Q: An arginine sits on a helix of the Nocardia anti-sigma factor antagonist, beside a largely hydrophobic strand. What does that site want from a nanobody?

Target: MSVGAAVVVIAAGEVDILTASRLREAVDAAVRCGPRTVVVDLSEVGFFDSSGLNVLLRTARDSVELRVIGSHPVRRLIEITGLSDTIRLIDHLDEATGP

Starting nanobody: EVQLVESGGGLVQAGDSLRLSCTASGRSLRSAAVAWFRQAPGKEREFVSVILAKYGLTDYADSVRGRFSISADSAKNTVYLQMNSLKPEDTAVYYCAVDRIVAWVGARRESQYEHWGQGTQVTVSS

Backbone model:
């Protein structure tokens, strides 16, 4: 098994029922590469709803370590739904390798 | 609406340099993957180079590595492709493409990209 440090997925704009499948496909491609850590950078996402949240939850259940860089709407939805312990938020990419 | 405008193509001789520009409206290029592809007559479109400026990530097709350099000027919302030591084999229409949802591992794939420019012709005579 090749050792990858982290693989990055980045998204901008809106993540909703119309676009969440594209986010899921990108995350699935990253996970298939076999990294220890997947970073999903949503810092430029201006709208984020339960369809996007479900992508993150599905990924958090995989054997990969998920880290999320959040925009305000992303962080708020995770906080309101009580998922801060399930979905690990970080501020910068260089935090992706920490425990 | 995202619009991409390529410029800088032209007719040059082997060994010359050109710099292509791709300027976007409607989307910031800093948080997007921006790629150059090219299509020579009678051939399929092929990957040339890609940049993800936010993280300083670049990649190149083997055929151009060491000769071409991709860079970004986020203030101008523009990506550049500096093409040095041009060869007749580099003759093609060059397209820039951008995507808002990108796994970097897939950034070489034509199907990854949602928005495309109209292309700019580069012709290298021997």
């Amino acid at each position: 098994m090749s050792v990858g440090a982290a693989v990055v997925v980045i998204a901008a704009g809106e993540v909703d029922i119309l676009t969440a499948s594209r986010l899921r496909e990108a995350v699935d491609a990253a996970v298939r590469c076999g990294p220890r850590t997947v970073v999903v950078d949503l810092s430029e996402v201006g709208f984020f709803d339960s369809s996007g949240l479900n992508v993150l939850l599905r990924t958090a259940r995989d054997s990969v370590e998920l880290r999320v860089i959040g925009s305000h709407p992303v962080r708020r939805l995770i906080e309101i739904t009580g998922l801060s312990d399930t979905i690990r938020l970080i501020d910068h990419l260089d935090e992706a390798t920490g425990p | 609406e995202v619009q991409l405008v390529e410029s800088g193509g032209g007719l040059v001789q082997a060994g010359d340099s050109l710099r292509l520009s791709c300027t976007a409206s409607g989307r910031s290029l800093r948080s997007a993957a921006v790629a150059w592809f090219r299509q020579a007559p009678g051939k399929e479109r092929e990957f040339v180079s890609v940049i993800l400026a936010k993280y300083g990530l670049t990649d190149y097709a083997d055929s151009v590595r060491g000769r071409f350099s991709i860079s970004a000027d986020s203030a101008k919302n523009t990506v550049y492709l500096q093409m040095n030591s041009l060869k007749p084999e580099d003759t093609a229409v060059y397209y820039c493409a951008v995507d808002r949802i990108v796994a970097w591992v897939g950034a070489r794939r034509e199907s990854q990209y949602e928005h495309w420019g109209q292309g700019t012709q580069v012709t290298v005579s021997s």

A: We can follow mutations in the nanobody, comparing each round with the running best. The structures are computational predictions, and the effects are calculated at their interfaces rather than measured. Numbering is sequential along each chain.

Q: What does D99V do in CDR3?

A: Asp99 forms a salt bridge with that target arginine, Arg22. With valine, predicted affinity falls sharply. The nanobody can no longer be placed reliably, which suggests the charge pair anchors the loop.

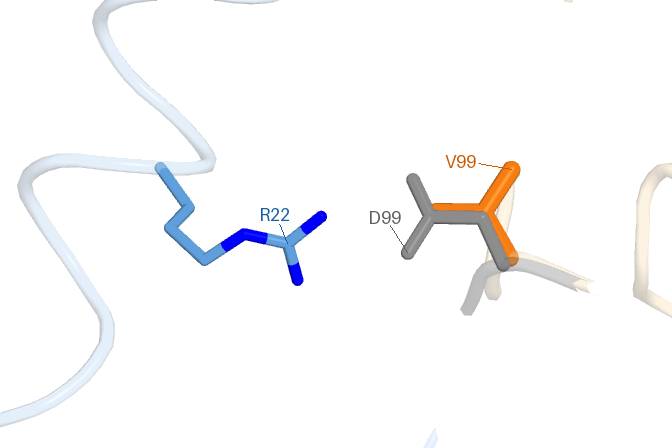
D99V laid onto the earlier pose near target Arg22, with the old side chain gray, the new one orange and the target blue. Throughout, dashed lines are the polar contacts of just the one model drawn; the text counts only contacts that most of the models share.

Q: And E114R?

A: Glu114, in CDR3, also forms a salt bridge with target Arg22. The predicted effect is strongly positive, and this becomes the running best. Arg114 lies against Arg22 despite their like charges. Arginines can stack their flat ends, which may help, though the contacts don't fully explain the gain.

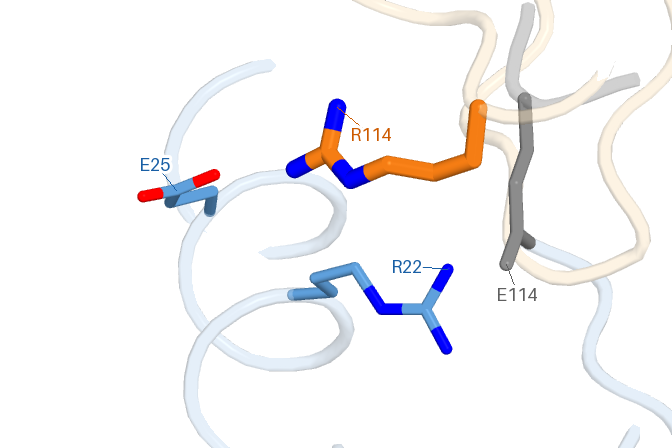
E114R with target Arg22 and Glu25.

Q: What about R114P?

A: This replaces the arginine resting on target Arg22, and is predicted to diminish binding greatly. Proline only grazes Arg22; it probably lacks the reach, and may also constrain the backbone.

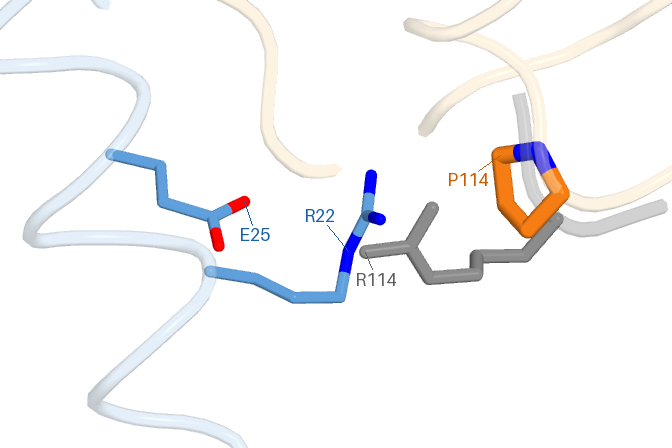
R114P with target Arg22 and Glu25.

Q: How do S31T, R100N and R114Y fare together?

A: Ser31, in CDR1, hydrogen-bonds to target Glu44. Arg100, in CDR3, touches target Ala12 and pairs with its backbone, while Arg114 meets target Arg22. Predicted affinity falls. All keep their partners, and binder Val105 gains target Ala29, but Thr31 lacks the hydrogen bond. No single mutation can be blamed.

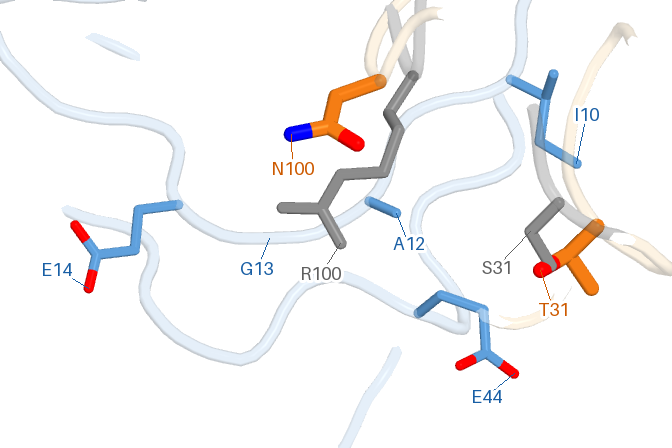
R100N and S31T near target Ala12 and Glu44.

Q: What happens with S111D?

A: Ser111, in CDR3, has no lasting target contact. Predicted affinity is about level, so serine stays. Aspartate brushes target Arg22, while binder Ser31 loses its hydrogen bond to target Glu44.

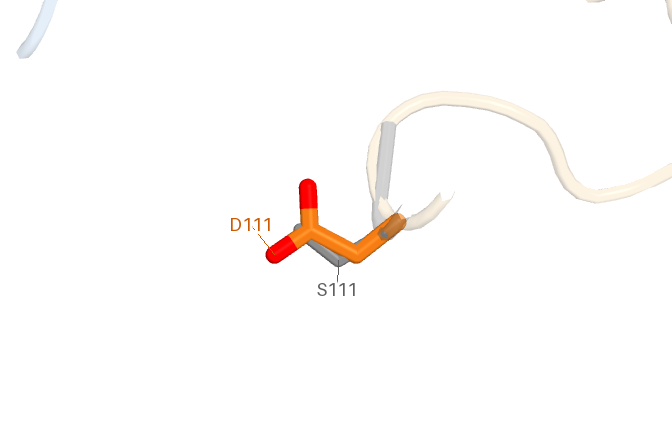
S111D, with no target residue close enough to draw.

Q: And next door, Q112E?

A: Gln112 also lacks a steady partner in this design. The predicted effect is negative. Glutamate finds no partner either, so the contacts leave this unexplained.

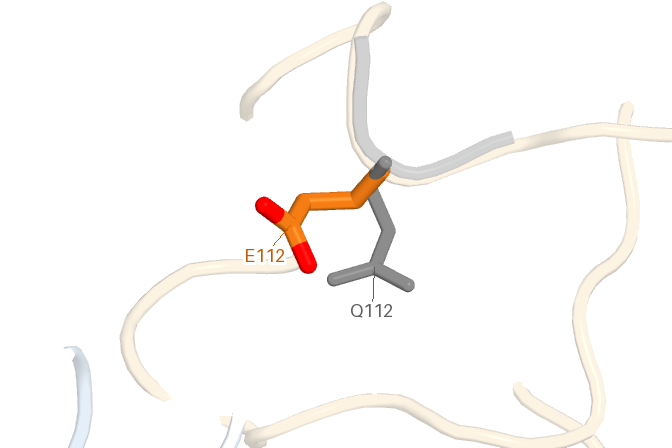
Q112E, with no target residue close enough to draw.

Q: What about combining R100T, G106E and S111D?

A: Of these CDR3 residues, only Arg100 steadily engages the target, at Ala12. The combination is predicted to boost binding, and all three mutations enter the running best. Thr100 keeps the backbone bond and packing, Glu106 reaches target Ala29, and binder Leu57 meets target Val3, though Ser31 loses its hydrogen bond. The added packing may help, but credit can't be divided; S111D alone was neutral.

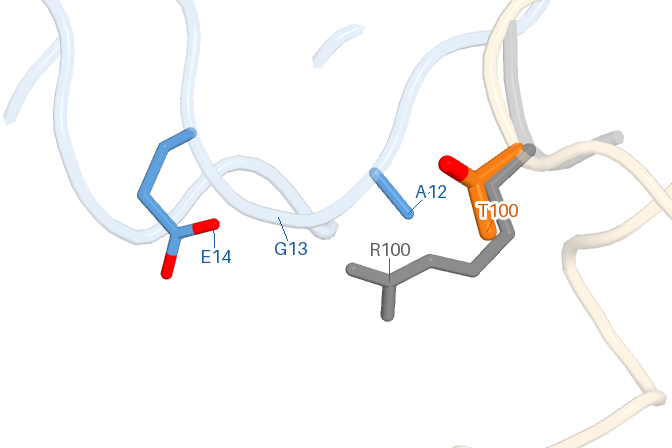
R100T beside target Ala12, Gly13 and Glu14.

Q: What does the reversal R114E do now?

A: Arg114 still leans on target Arg22. With glutamate, predicted affinity falls, even though the salt bridge returns. The preference for arginine thus holds in both backgrounds, against simple charge matching.

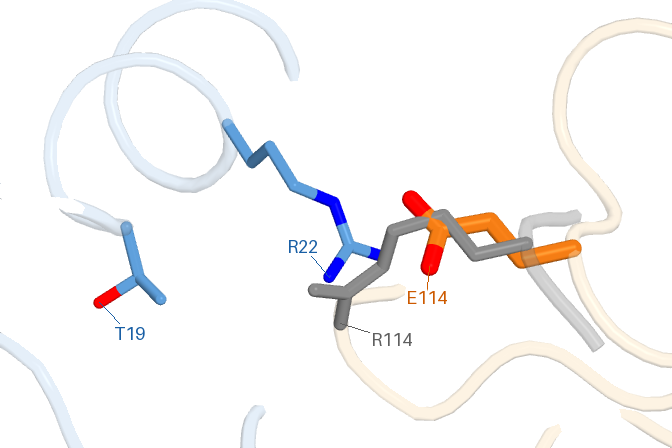
R114E with target Thr19 and Arg22.

Q: How about R27K, L52Y and T58W?

A: Arg27, in CDR1, skims target Ala12, Gly13 and Glu14. In CDR2, Leu52 rests on target Ile10 and Thr58 has no steady partner. The predicted effect is strongly negative. Tyr52 keeps Ile10, while Lys27 and Trp58 hold nothing. CDR3 gains contacts with target Ile10 and Ala11, but binder Tyr55 and Leu57 lose target Val8 and Val3, respectively. Extra bulk may displace CDR2.

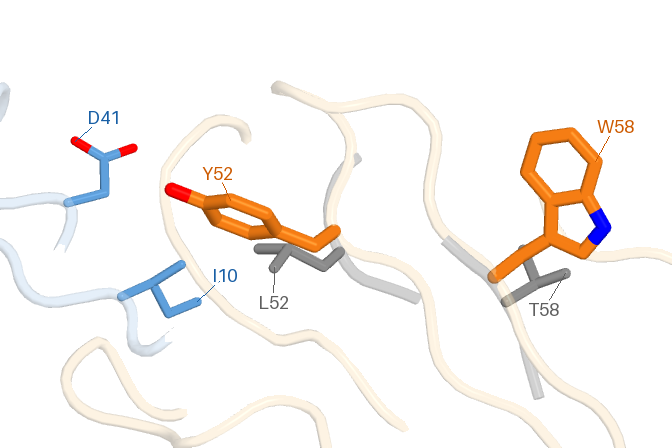
L52Y and T58W with target Ile10 and Asp41.

Q: What does I101K change?

A: Ile101, in CDR3, nestles among target Ala11, Arg22 and Leu23. Predicted affinity falls steeply. Lysine hydrogen-bonds to the backbone of target Ala12 but loses Leu23. A positive charge probably suits this partly greasy niche beside Arg22 poorly.

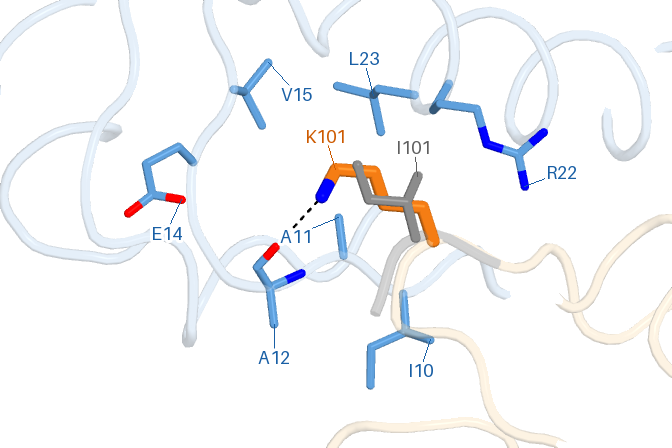
I101K among target Ala11, Ala12, Arg22 and Leu23.

Q: And T100S?

A: Thr100 touches target Ala12 and pairs with its backbone. The predicted effect is neutral, and threonine stays. Serine retains those contacts and adds a hydrogen bond to the same backbone. Every residue tried here keeps the pairing, suggesting the main chain does much of the work.

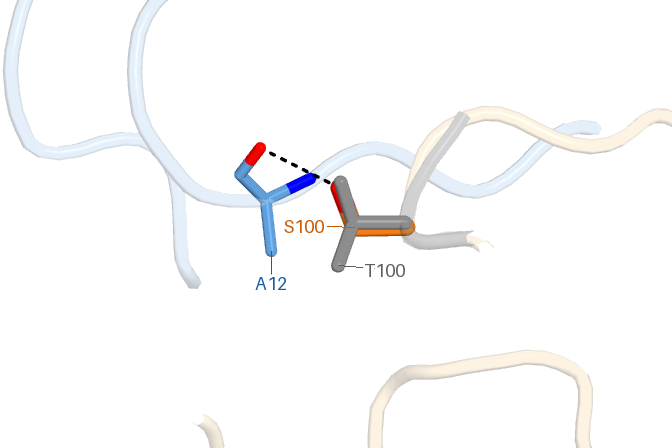
T100S with target Ala12.

Q: What about E106Q?

A: Glu106 sits against target Ala29. Predicted affinity hardly moves, so glutamate is kept. Glutamine makes the same contact, implying that the charge matters little.

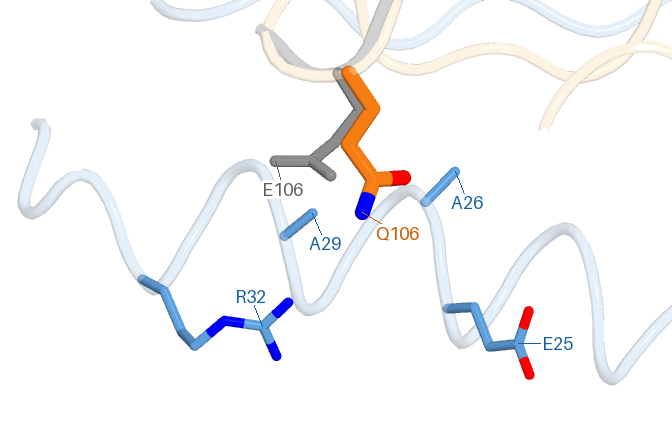
E106Q near target Glu25, Ala26, Ala29 and Arg32.

Q: How does a round with R27G, Y55W and I101Y go?

A: Arg27 lightly touches target Ala12 through Glu14, and Ile101 occupies its niche. Tyr55, in CDR2, contacts target Val8, Asp41 and Leu93, hydrogen-bonding to Asp41. The set is predicted to diminish binding. Both new rings keep the old partners; Trp55 adds target Val39, Ile69 and Ala96, and Tyr101 bonds to the backbone of target Glu14. However, Gly27 has no steady contact and binder Leu57 loses target Val3. More contact need not mean a better fit, though the cause isn't isolated.

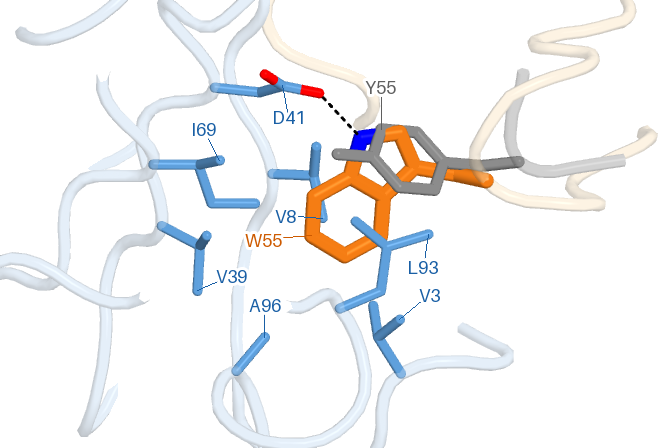
Y55W among target Val8, Val39, Asp41, Ile69, Leu93 and Ala96.

Q: What does V105L do?

A: Val105, in CDR3, fits against target Val7 and Cys33. Predicted affinity falls a long way. Leucine touches the same residues, so the contacts give no clear reason; perhaps the space is too tight for a longer side chain.

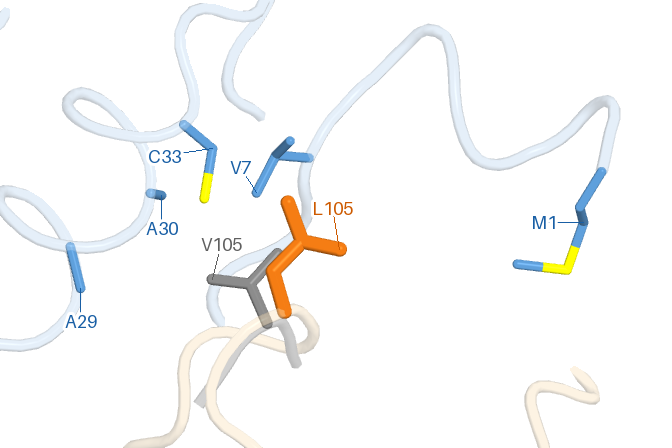
V105L near target Val7, Ala29, Ala30 and Cys33.

Q: And V102I with R109T and R114E?

A: Within CDR3, Val102 pairs with the backbone of target Ile10, Arg109 has no steady partner, and Arg114 lies on target Arg22. The predicted effect is strongly negative. Ile102 keeps the pairing, Thr109 stays free, and Glu114 rests on Arg22 with a salt bridge. Binder Thr100 loses its packing against target Ala12, and Leu57 shifts from target Val3 to Met1. R114E, unfavorable alone, probably contributes.

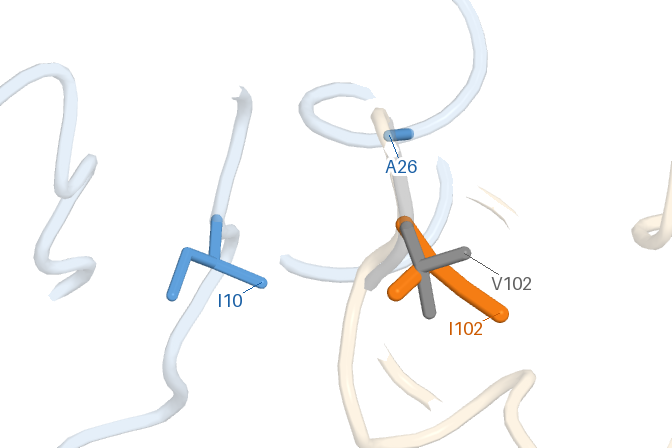
V102I with target Ile10 and Ala26.

Q: What about S31F?

A: Ser31 touches target Glu44. Predicted affinity is essentially unchanged, and serine stays. Phenylalanine meets the same residue, so this position seems to tolerate bulk without rewarding it.

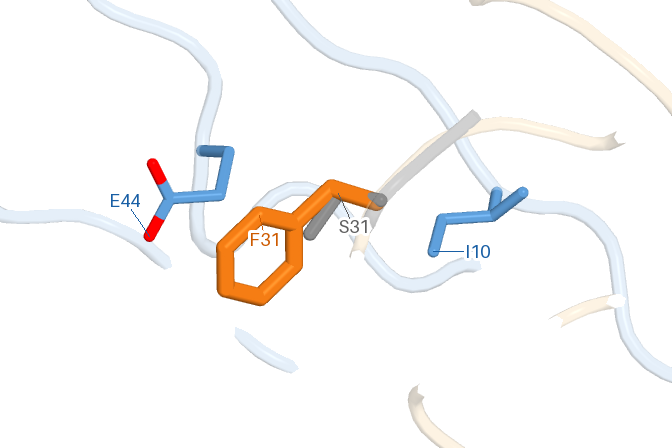
S31F with target Ile10 and Glu44.

Q: Which design comes out best overall?

A: The one carrying R100T, G106E, S111D and E114R. Its predicted binding is far better than the starting design's, with moderate confidence in the modelled interface.

Its sequence: EVQLVESGGGLVQAGDSLRLSCTASGRSLRSAAVAWFRQAPGKEREFVSVILAKYGLTDYADSVRGRFSISADSAKNTVYLQMNSLKPEDTAVYYCAVDTIVAWVEARREDQYRHWGQGTQVTVSS

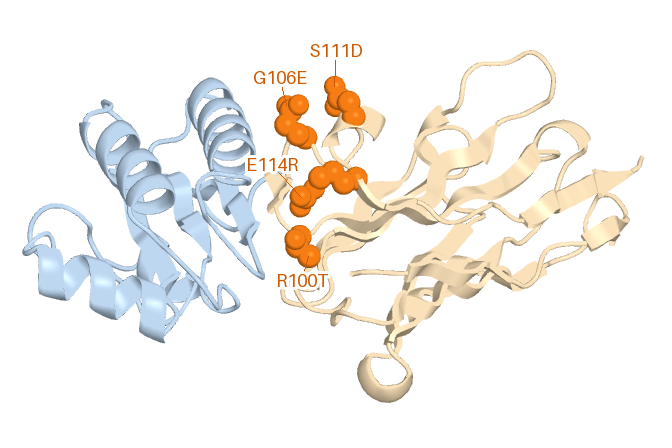
The final complex, with the target pale blue, the binder pale orange and side chains that differ from the start as orange spheres.

Q: So what does this target want from a binder?

A: The predictions favor a CDR3 that runs along the target strand, with binder positions 100, 102 and 104 bonding backbone to backbone with target Ala12, Ile10 and Val8. Around target Arg22, they favor aspartate at 99, arginine at 114 and hydrophobic isoleucine at 101. Compact valine at 105 suits target Val7 and Cys33. In CDR2, Leu52 covers target Ile10, while Lys54 and Tyr55 engage target Asp41, although none of these is tested alone.

Binder positions 31, 100, 106 and 111 allow some variety. The predictions argue against valine at 99, lysine at 101, leucine at 105, glutamate at 112, glutamate or proline at 114 and, less certainly, extra bulk in CDR2.